# Reading a helical binder against a DUF7668 domain, edit by edit

The target is the DUF7668 domain-containing protein from Sphingomonadaceae.

Target sequence: MNAPFPILKDDEREHPVPFLWRSKLRDIAEALKDGNFNLLGLADVEPQDDDAAAAVARNIKGYGFTLTSLPDESWETSVCQWQIEYWEVMVDLFTVEEGYSDLVLHVHVFERDGGFNFKVHYVYVP

Starting binder sequence: NKEKKKRIRRKRRALWRRLRALQKQIRRLLANGGSNPEELRILIEEFQAAQAEFREAWRKARQ

Here is the predicted structure of the unmutated complex.
């Protein structure tokens, strides 16, 4: 089996989320589902300060439905794109009430010494 | 009803993705000094049309 969904530095188009990043992105979505808006305790994920965590919590609460664990279906619509110094990643969140939702998890991914660091940019309805 | 809402939501998401792609193309063209004014004009017109469609899709969804 070939290694699907490679990491590409192509700033001209969106690509599927690299397979290597999916576990960490699922961990972030799980943290948000569980109310860990500061993203504490996640390796290679930058914690959010209280103001950023409150803003994300407010947007999720304002949406009004209950997040689920991120299903594999989300990878069918998620995208990433190289932005010269980082990748932007867009992951569609799912809820108990609706399944596929209007909420987007927007993450920036940075390359660091042979690995990757994940920073939540925002969670919002576009 | 729920399935129809999901289909409409996916269409709104596709419009939003189109807007982001157009924004990036416009920014890239401007960063290169606007070397092709006709291409810039076309991209801006496409962006404005897509933006109007996206706003209308949201307006209908809220009714």
């Amino acid at each position: 089996m070939n290694a699907p969904f490679p990491i590409l530095k192509d700033d001209e188009r969106e690509h599927p989320v690299p397979f290597l990043w999916r576990s960490k992105l699922r961990d972030i979505a799980e943290a948000l589902k569980d109310g860990n808006f500061n993203l504490l305790g996640l390796a290679d994920v930058e914690p959010q300060d209280d103001d950023a965590a409150a803003a994300v919590a407010r947007n999720i609460k304002g949406y009004g439905f209950t997040l689920t664990s991120l299903p594999d279906e989300s990878w069918e619509t998620s995208v990433c794109q190289w932005q010269i110094e980082y990748w932007e990643v867009m992951v569609d969140l799912f809820t108990v009430e609706e399944g596929y939702s209007d909420l987007v998890l927007h993450v920036h991914v940075f390359e660091r010494d042979g690995g990757f660091n994940f920073k939540v940019h925002y969670v919002y309805v576009p | 009803n729920k399935e129809k809402k999901k289909r409409i939501r996916r269409k709104r998401r596709a419009l939003w993705r189109r807007l982001r792609a157009l924004q990036k193309q416009i920014r890239r063209l401007l960063a290169n000094g606007g070397s092709n004014p006709e291409e810039l004009r076309i991209l801006i017109e496409e962006f404005q049309a897509a933006q109007a469609e996206f706003r209308e899709a949201w307006r209908k969804a809220r009714q």

Every structure and outcome here is computed: each verdict on binding is a prediction drawn from a modelled interface, not a measurement.

## R17W

Q: The starting design is the first parent, meaning the best design so far. Arg17 sits in the binder's helix 1. What happens when it becomes tryptophan?

A: The variant ranks far worse, and the parent stays. In the parent, Arg17 forms a salt bridge with the target's Asp92, hydrogen-bonds to the backbone of Thr77 and rests against Val79 and Met90. With Trp17, the model finds no placement it can trust, so no new contacts can be read. A likely reason is that tryptophan is large and aromatic but has no charge to offer Asp92.

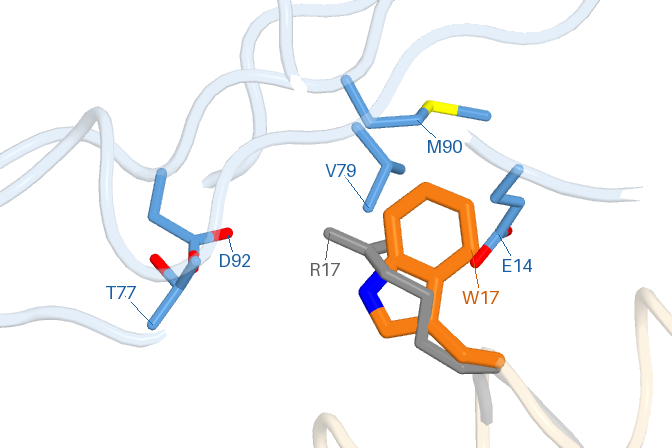
R17W laid onto the parent's pose, with the old side chain gray, the new one orange and target residues, including Thr77, Val79, Met90 and Asp92, blue. The close-ups each come from a single predicted structure, whose polar contacts are dashed; some don't hold up in repeat predictions, and the text doesn't count them.

## R13L with R20H

Q: Both positions are in helix 1. How does the parent fare when Arg13 becomes leucine and Arg20 becomes histidine?

A: Predicted affinity falls sharply, so the parent is kept. Arg13 had paired with the target's Asp92, hydrogen-bonded to the backbone of Asp102 and packed on Val104; Arg20 had a salt bridge with Glu88. The variant's docking is too uncertain to show what replaces them. Leucine cannot supply a positive charge, which may matter here, but the two edits cannot be judged separately.

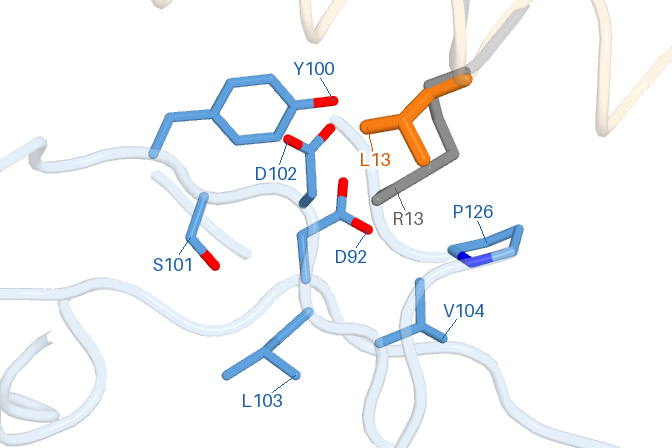
R13L laid onto the parent's pose, near the target's Asp92, Tyr100, Asp102 and Val104.

## K6N with R17L

Q: Lys6 lies near the start of helix 1, and Arg17 further along it. What if they become asparagine and leucine?

A: This pair is predicted to be severely damaging, and the parent remains. Lys6 only grazes the target's Tyr100, whereas Arg17 holds Asp92, the backbone of Thr77, and the Val79 and Met90 surface. No reliable pose emerges for the variant. Leucine could still offer a greasy surface but not a charge, a plausible part of the problem, though K6N may contribute too.

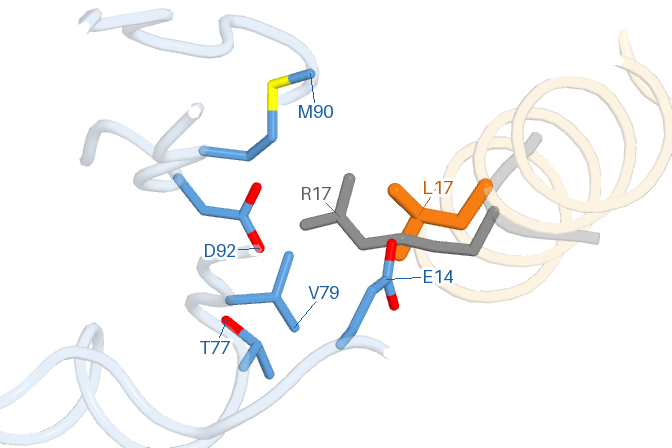
R17L laid onto the parent's pose, with the target's Glu14, Thr77, Val79, Met90 and Asp92.

## R12L with R13I

Q: Two neighbouring arginines in helix 1 become leucine and isoleucine. Does the parent gain or lose?

A: It loses heavily: the variant ranks far worse and is dropped. Arg12 had a salt bridge with the target's Asp102. Arg13 had one with Asp92, along with its hydrogen bond to the Asp102 backbone and its packing on Val104. The model cannot place the variant with confidence. Removing two positive charges that face acidic residues probably hurts, but how the damage divides between them is unknown.

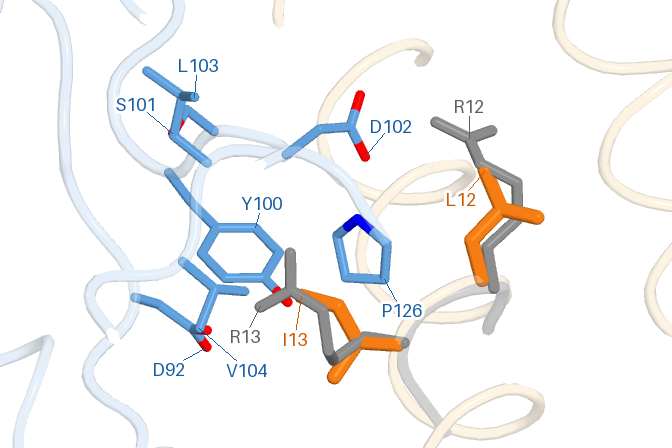
R12L and R13I laid onto the parent's pose, near the target's Asp92, Tyr100, Asp102 and Val104.

## R17F

Q: What does phenylalanine do at position 17, with nothing else changed?

A: The modelled interaction becomes far weaker, and the parent stands. Arg17's salt bridge with the target's Asp92 and its hydrogen bond to the Thr77 backbone have no counterpart in a phenylalanine side chain. The predicted complex is not settled enough to read new contacts. As with tryptophan, the likely explanation is that an aromatic ring cannot replace the lost charge.

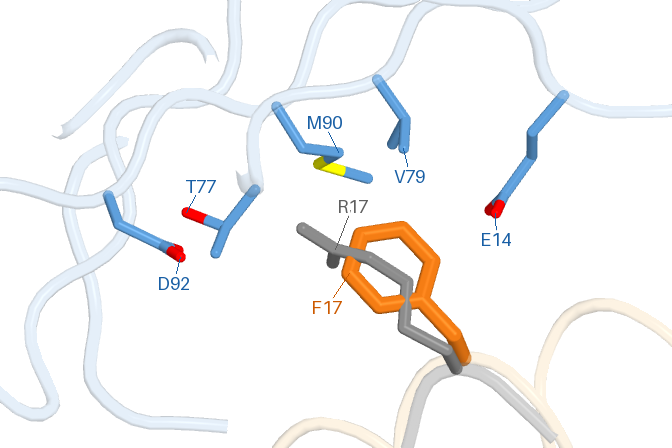
R17F laid onto the parent's pose, with the target's Thr77, Val79, Met90 and Asp92.

## K2R with R13A

Q: Lys2 is at the very start of helix 1. Suppose it becomes arginine while Arg13 is cut back to alanine?

A: Predicted affinity is far lower, so neither edit is carried forward. Lys2 merely brushes the target's Glu97, and K2R keeps its charge. Arg13 had much more to lose: Asp92, the Asp102 backbone and Val104. Again the model commits to no clear arrangement. Alanine is small and uncharged, so its loss of reach and charge is a reasonable suspect, although the pair leaves this unproven.

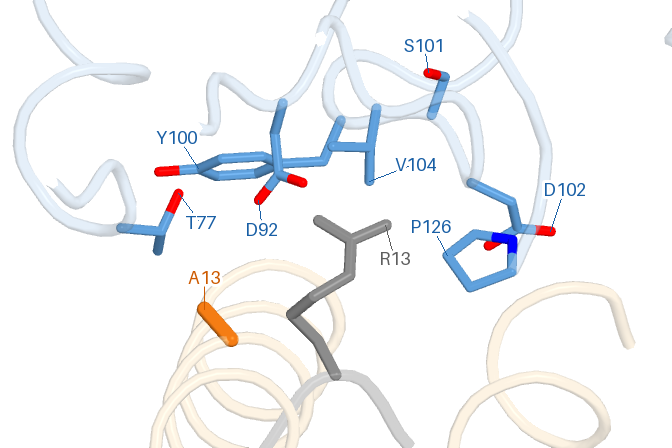
R13A, with the target's Asp92, Tyr100, Asp102 and Val104 among the residues drawn.

## R12K

Q: Now a gentler swap, one positive side chain for another: Arg12 to lysine. What is the result?

A: The variant ranks far worse, and the parent holds. Arg12's listed contact is a salt bridge with the target's Asp102. Lysine could in principle make one too, yet the predicted pose is not dependable. The contacts do not explain so large a drop; keeping the charge is evidently not enough in the model.

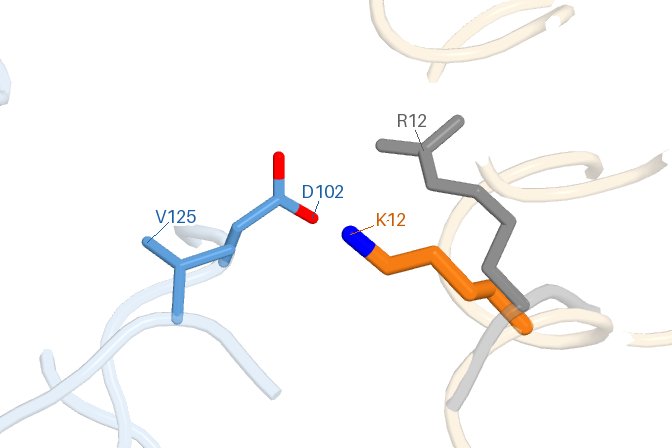
R12K, with the target's Asp102 and Val125.

## R13K

Q: The same kind of swap, one position along: what does lysine do at position 13?

A: This variant ranks better and becomes the new parent. Lys13 keeps the salt bridge with the target's Asp92 and the packing on Val104. It gives up the hydrogen bond to the Asp102 backbone but gains others, to Tyr100 and to the backbone of Ser101, and also packs on Tyr100 and Asp102. Nearby, Arg17 trades its salt bridge with Asp92 for one with Glu14. Lysine probably suits this spot because it retains the charge while settling into more contacts.

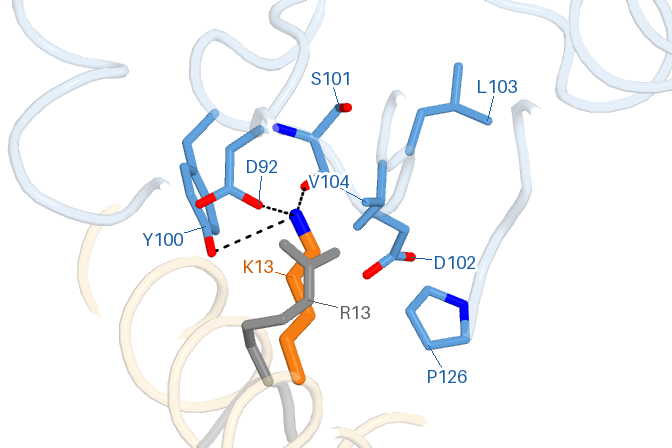
R13K, with the target's Asp92, Tyr100, Ser101, Asp102 and Val104 among the residues drawn.

## R17D with R20Y

Q: In the new parent, Arg17 becomes aspartate and Arg20 becomes tyrosine. What follows?

A: The pair is predicted to be badly damaging, and the Lys13 parent stays. Arg17 now pairs with the target's Glu14 and packs on Val79, while Arg20 pairs with Glu88. The variant yields no trustworthy pose. Aspartate would bring a negative charge towards an acidic residue, so repulsion is a fair inference, but R20Y is not ruled out as a contributor.

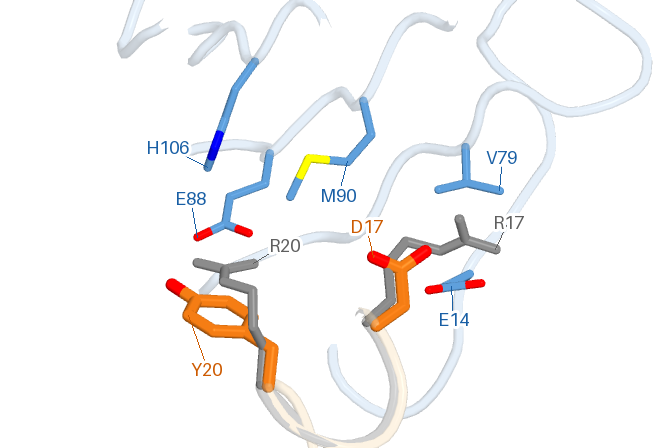
R17D and R20Y laid onto the parent's pose, near the target's Glu14, Val79, Glu88 and Met90.

## L29V with K60R

Q: Leu29 is in helix 1 and Lys60 in helix 2. Do valine and arginine there shift the ranking?

A: Hardly: predicted affinity is about the same, and the parent is retained. Neither position has a steady contact with the target before or after the edits. Elsewhere, packing on the target's Met90 passes from Trp16 to Arg20. Both edits are conservative and away from the contacts, which fits a neutral result.

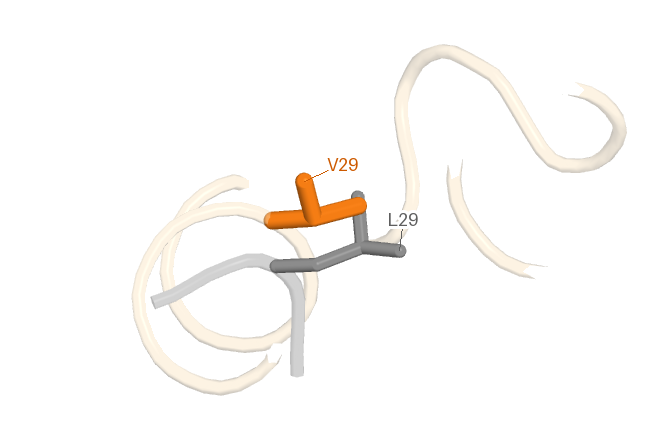
L29V, with no target residue close enough to be drawn.

## R12E with F54I

Q: Arg12 becomes glutamate, and Phe54, in helix 2, becomes isoleucine. How does the variant compare?

A: It ranks far worse, leaving the parent in place. Arg12 had a salt bridge with the target's Asp102, and Phe54 had only slight contact with Pro126. No new contacts can be read with confidence. Glutamate reverses the charge opposite Asp102, so repulsion is the likelier culprit, though F54I was not tested alone.

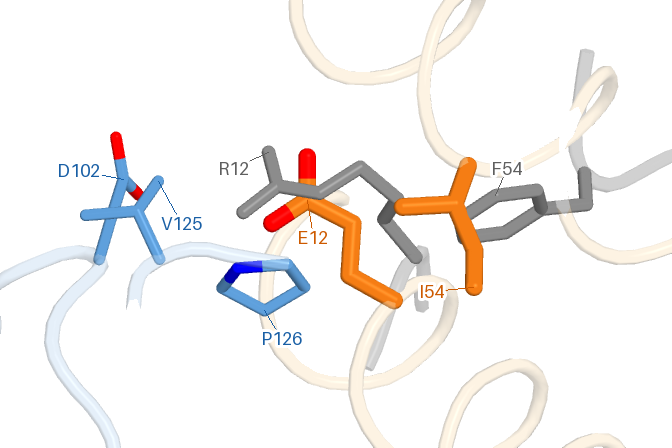
R12E and F54I, with the target's Asp102, Val125 and Pro126.

## R10H with W16V

Q: Both edits fall in helix 1: Arg10 to histidine and Trp16 to valine. What does the model predict?

A: Much lower affinity, so the parent continues. Arg10 had packed on the target's Thr77 and Tyr100, and Trp16 on Met90, Tyr124 and Pro126. The variant has no dependable placement. Valine offers far less surface than tryptophan, which may explain part of the loss; the share due to R10H is unknown.

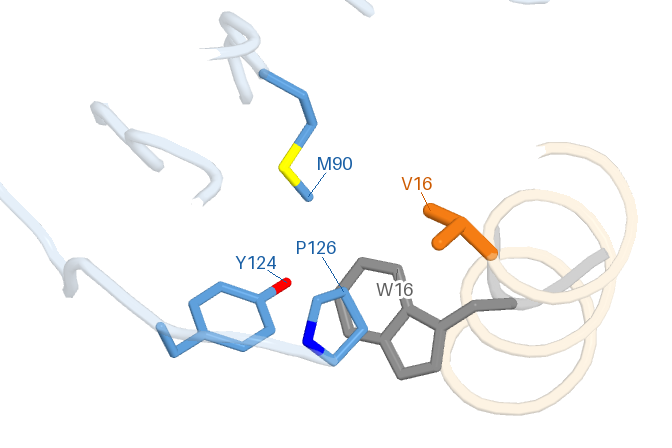
W16V, with the target's Met90, Tyr124 and Pro126.

## K24V with F54Q

Q: Lys24 is in the later part of helix 1. What if it becomes valine while Phe54 becomes glutamine?

A: The modelled interaction is far weaker, and the parent is kept. This time the new contacts are readable. Lys24 had a salt bridge with the target's Glu88 and a hydrogen bond to Gln83; Val24 only skims Asp11 and Gln83. Phe54's faint touch on Pro126 disappears with Gln54. Losing the charged partner for Glu88 probably matters, but the pair does not isolate it.

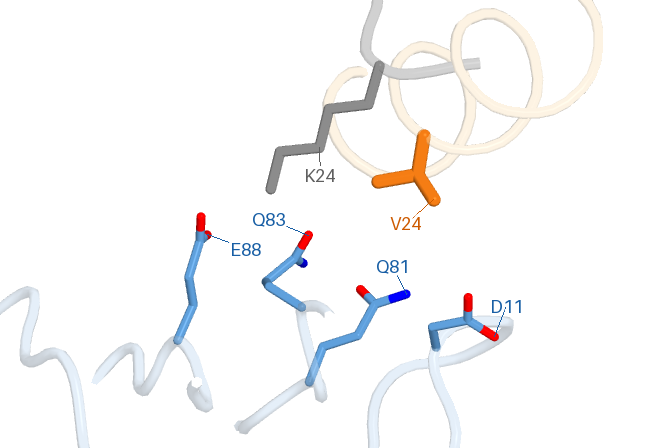
K24V, with the target's Asp11, Gln81, Gln83 and Glu88.

## K5R with R9I

Q: Two positions one helical turn apart in helix 1 change together: Lys5 to arginine and Arg9 to isoleucine. Is the result stronger or weaker?

A: Stronger: the variant ranks better and becomes the parent. Previously Lys5 had no steady contact, while Arg9 bridged to the target's Glu98 and Asp102 and hydrogen-bonded to the Tyr100 backbone. Arg5 now makes all of those polar contacts, and Ile9 packs on Tyr100 and Asp102. Phe54 gains packing on Pro126, while Trp16 loses Met90. It seems that the charge has moved rather than vanished, leaving position 9 free for a greasy side chain. The credit belongs to the pair.

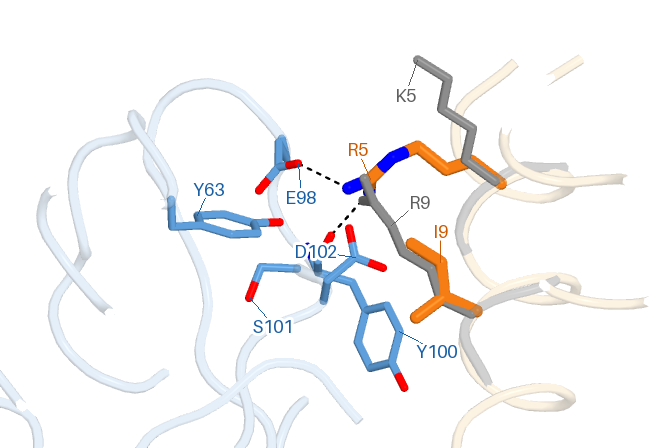
K5R and R9I, with the target's Tyr63, Glu98, Tyr100, Ser101 and Asp102.

## K6V with R12K

Q: On this parent, Lys6 becomes valine and Arg12 becomes lysine. What changes?

A: The variant ranks worse, a plain drop rather than a collapse, and the parent stays. Val6 still packs on the target's Tyr100 but loses Lys6's salt bridge with Glu73, which Arg10 picks up. Lys12 keeps its salt bridge with Asp102 but loses Arg12's hydrogen bond to the Pro126 backbone. Packing by Phe54 on Pro126 and by Trp58 on Val125 also goes. Fewer polar and packing contacts fit the decline, without showing which edit drives it.

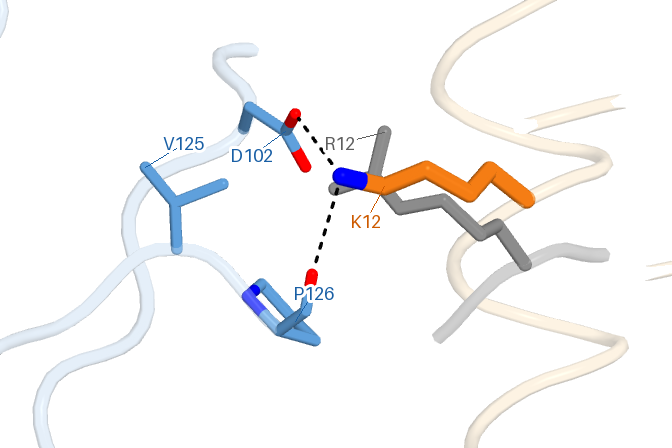
R12K, with the target's Asp102, Val125 and Pro126.

## R12K with F54H

Q: Here lysine at position 12 is joined by histidine at position 54. How does the parent respond?

A: Predicted affinity falls a long way, and the parent remains. Arg12 had held the target's Asp102 and the Pro126 backbone, and Phe54 had packed on Pro126. The model gives no firm pose for the variant. Histidine is more polar than phenylalanine and may suit Pro126 less well, but the two edits are not separable.

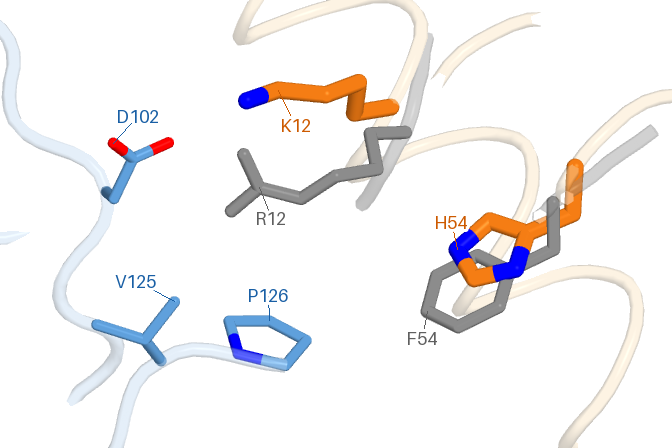
R12K and F54H, with the target's Asp102, Val125 and Pro126.

## R20M

Q: Finally for helix 1, Arg20 alone becomes methionine. Does it matter?

A: Barely: the edit is predicted to be tolerated, ranking about level with the parent, which is kept. Arg20's salt bridge with the target's Glu88 disappears, and Met20 finds no steady contact. One possible reason is that Lys24 also pairs with Glu88, so that charge is not left unanswered.

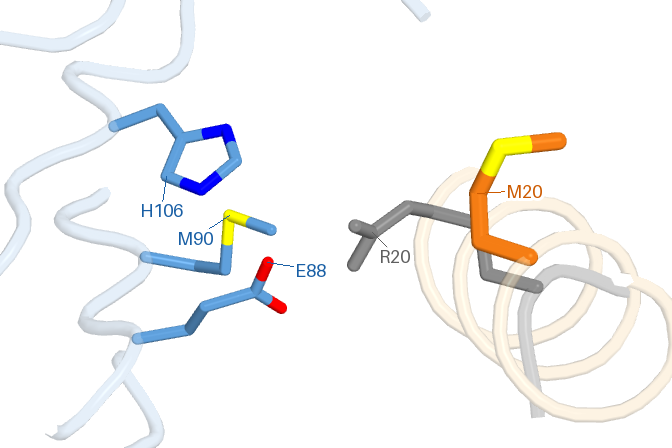
R20M, with the target's Glu88, Met90 and His106.

## The best design

The overall best is the start plus R13K, K5R and R9I, and it ranks far better than the start.

Final binder sequence: NKEKRKRIIRKRKALWRRLRALQKQIRRLLANGGSNPEELRILIEEFQAAQAEFREAWRKARQ

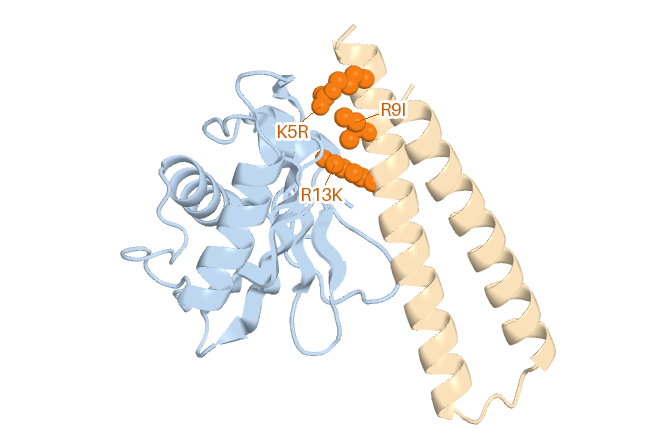
The whole final complex, with the target pale blue, the binder pale orange and the side chains that differ from the start shown as orange spheres.

## What this target wants from a binder

The predictions favor a positively charged helix 1 facing the target's acidic residues, with greasy side chains where the surface allows.

Position 17 wants arginine: tryptophan and phenylalanine each fail alone, and leucine and aspartate fail in pairs. Position 13 favors lysine over arginine, while leucine, isoleucine and alanine all appear in poor pairs. Position 12 favors arginine; even lysine is damaging alone. Positive charge is not interchangeable, then: lysine helps at 13 and hurts at 12.

Arginine at 5 with isoleucine at 9 works as a pair, answering Glu98 and Asp102 while covering Tyr100. Lysine at 24 and the aromatics at 16 and 54 look worth keeping, though each was tested only alongside another edit. Position 20 can lose its charge at little predicted cost, and positions 29 and 60 appear free to vary conservatively.

Above all, avoid stripping or reversing charge at 12, 13 and 17.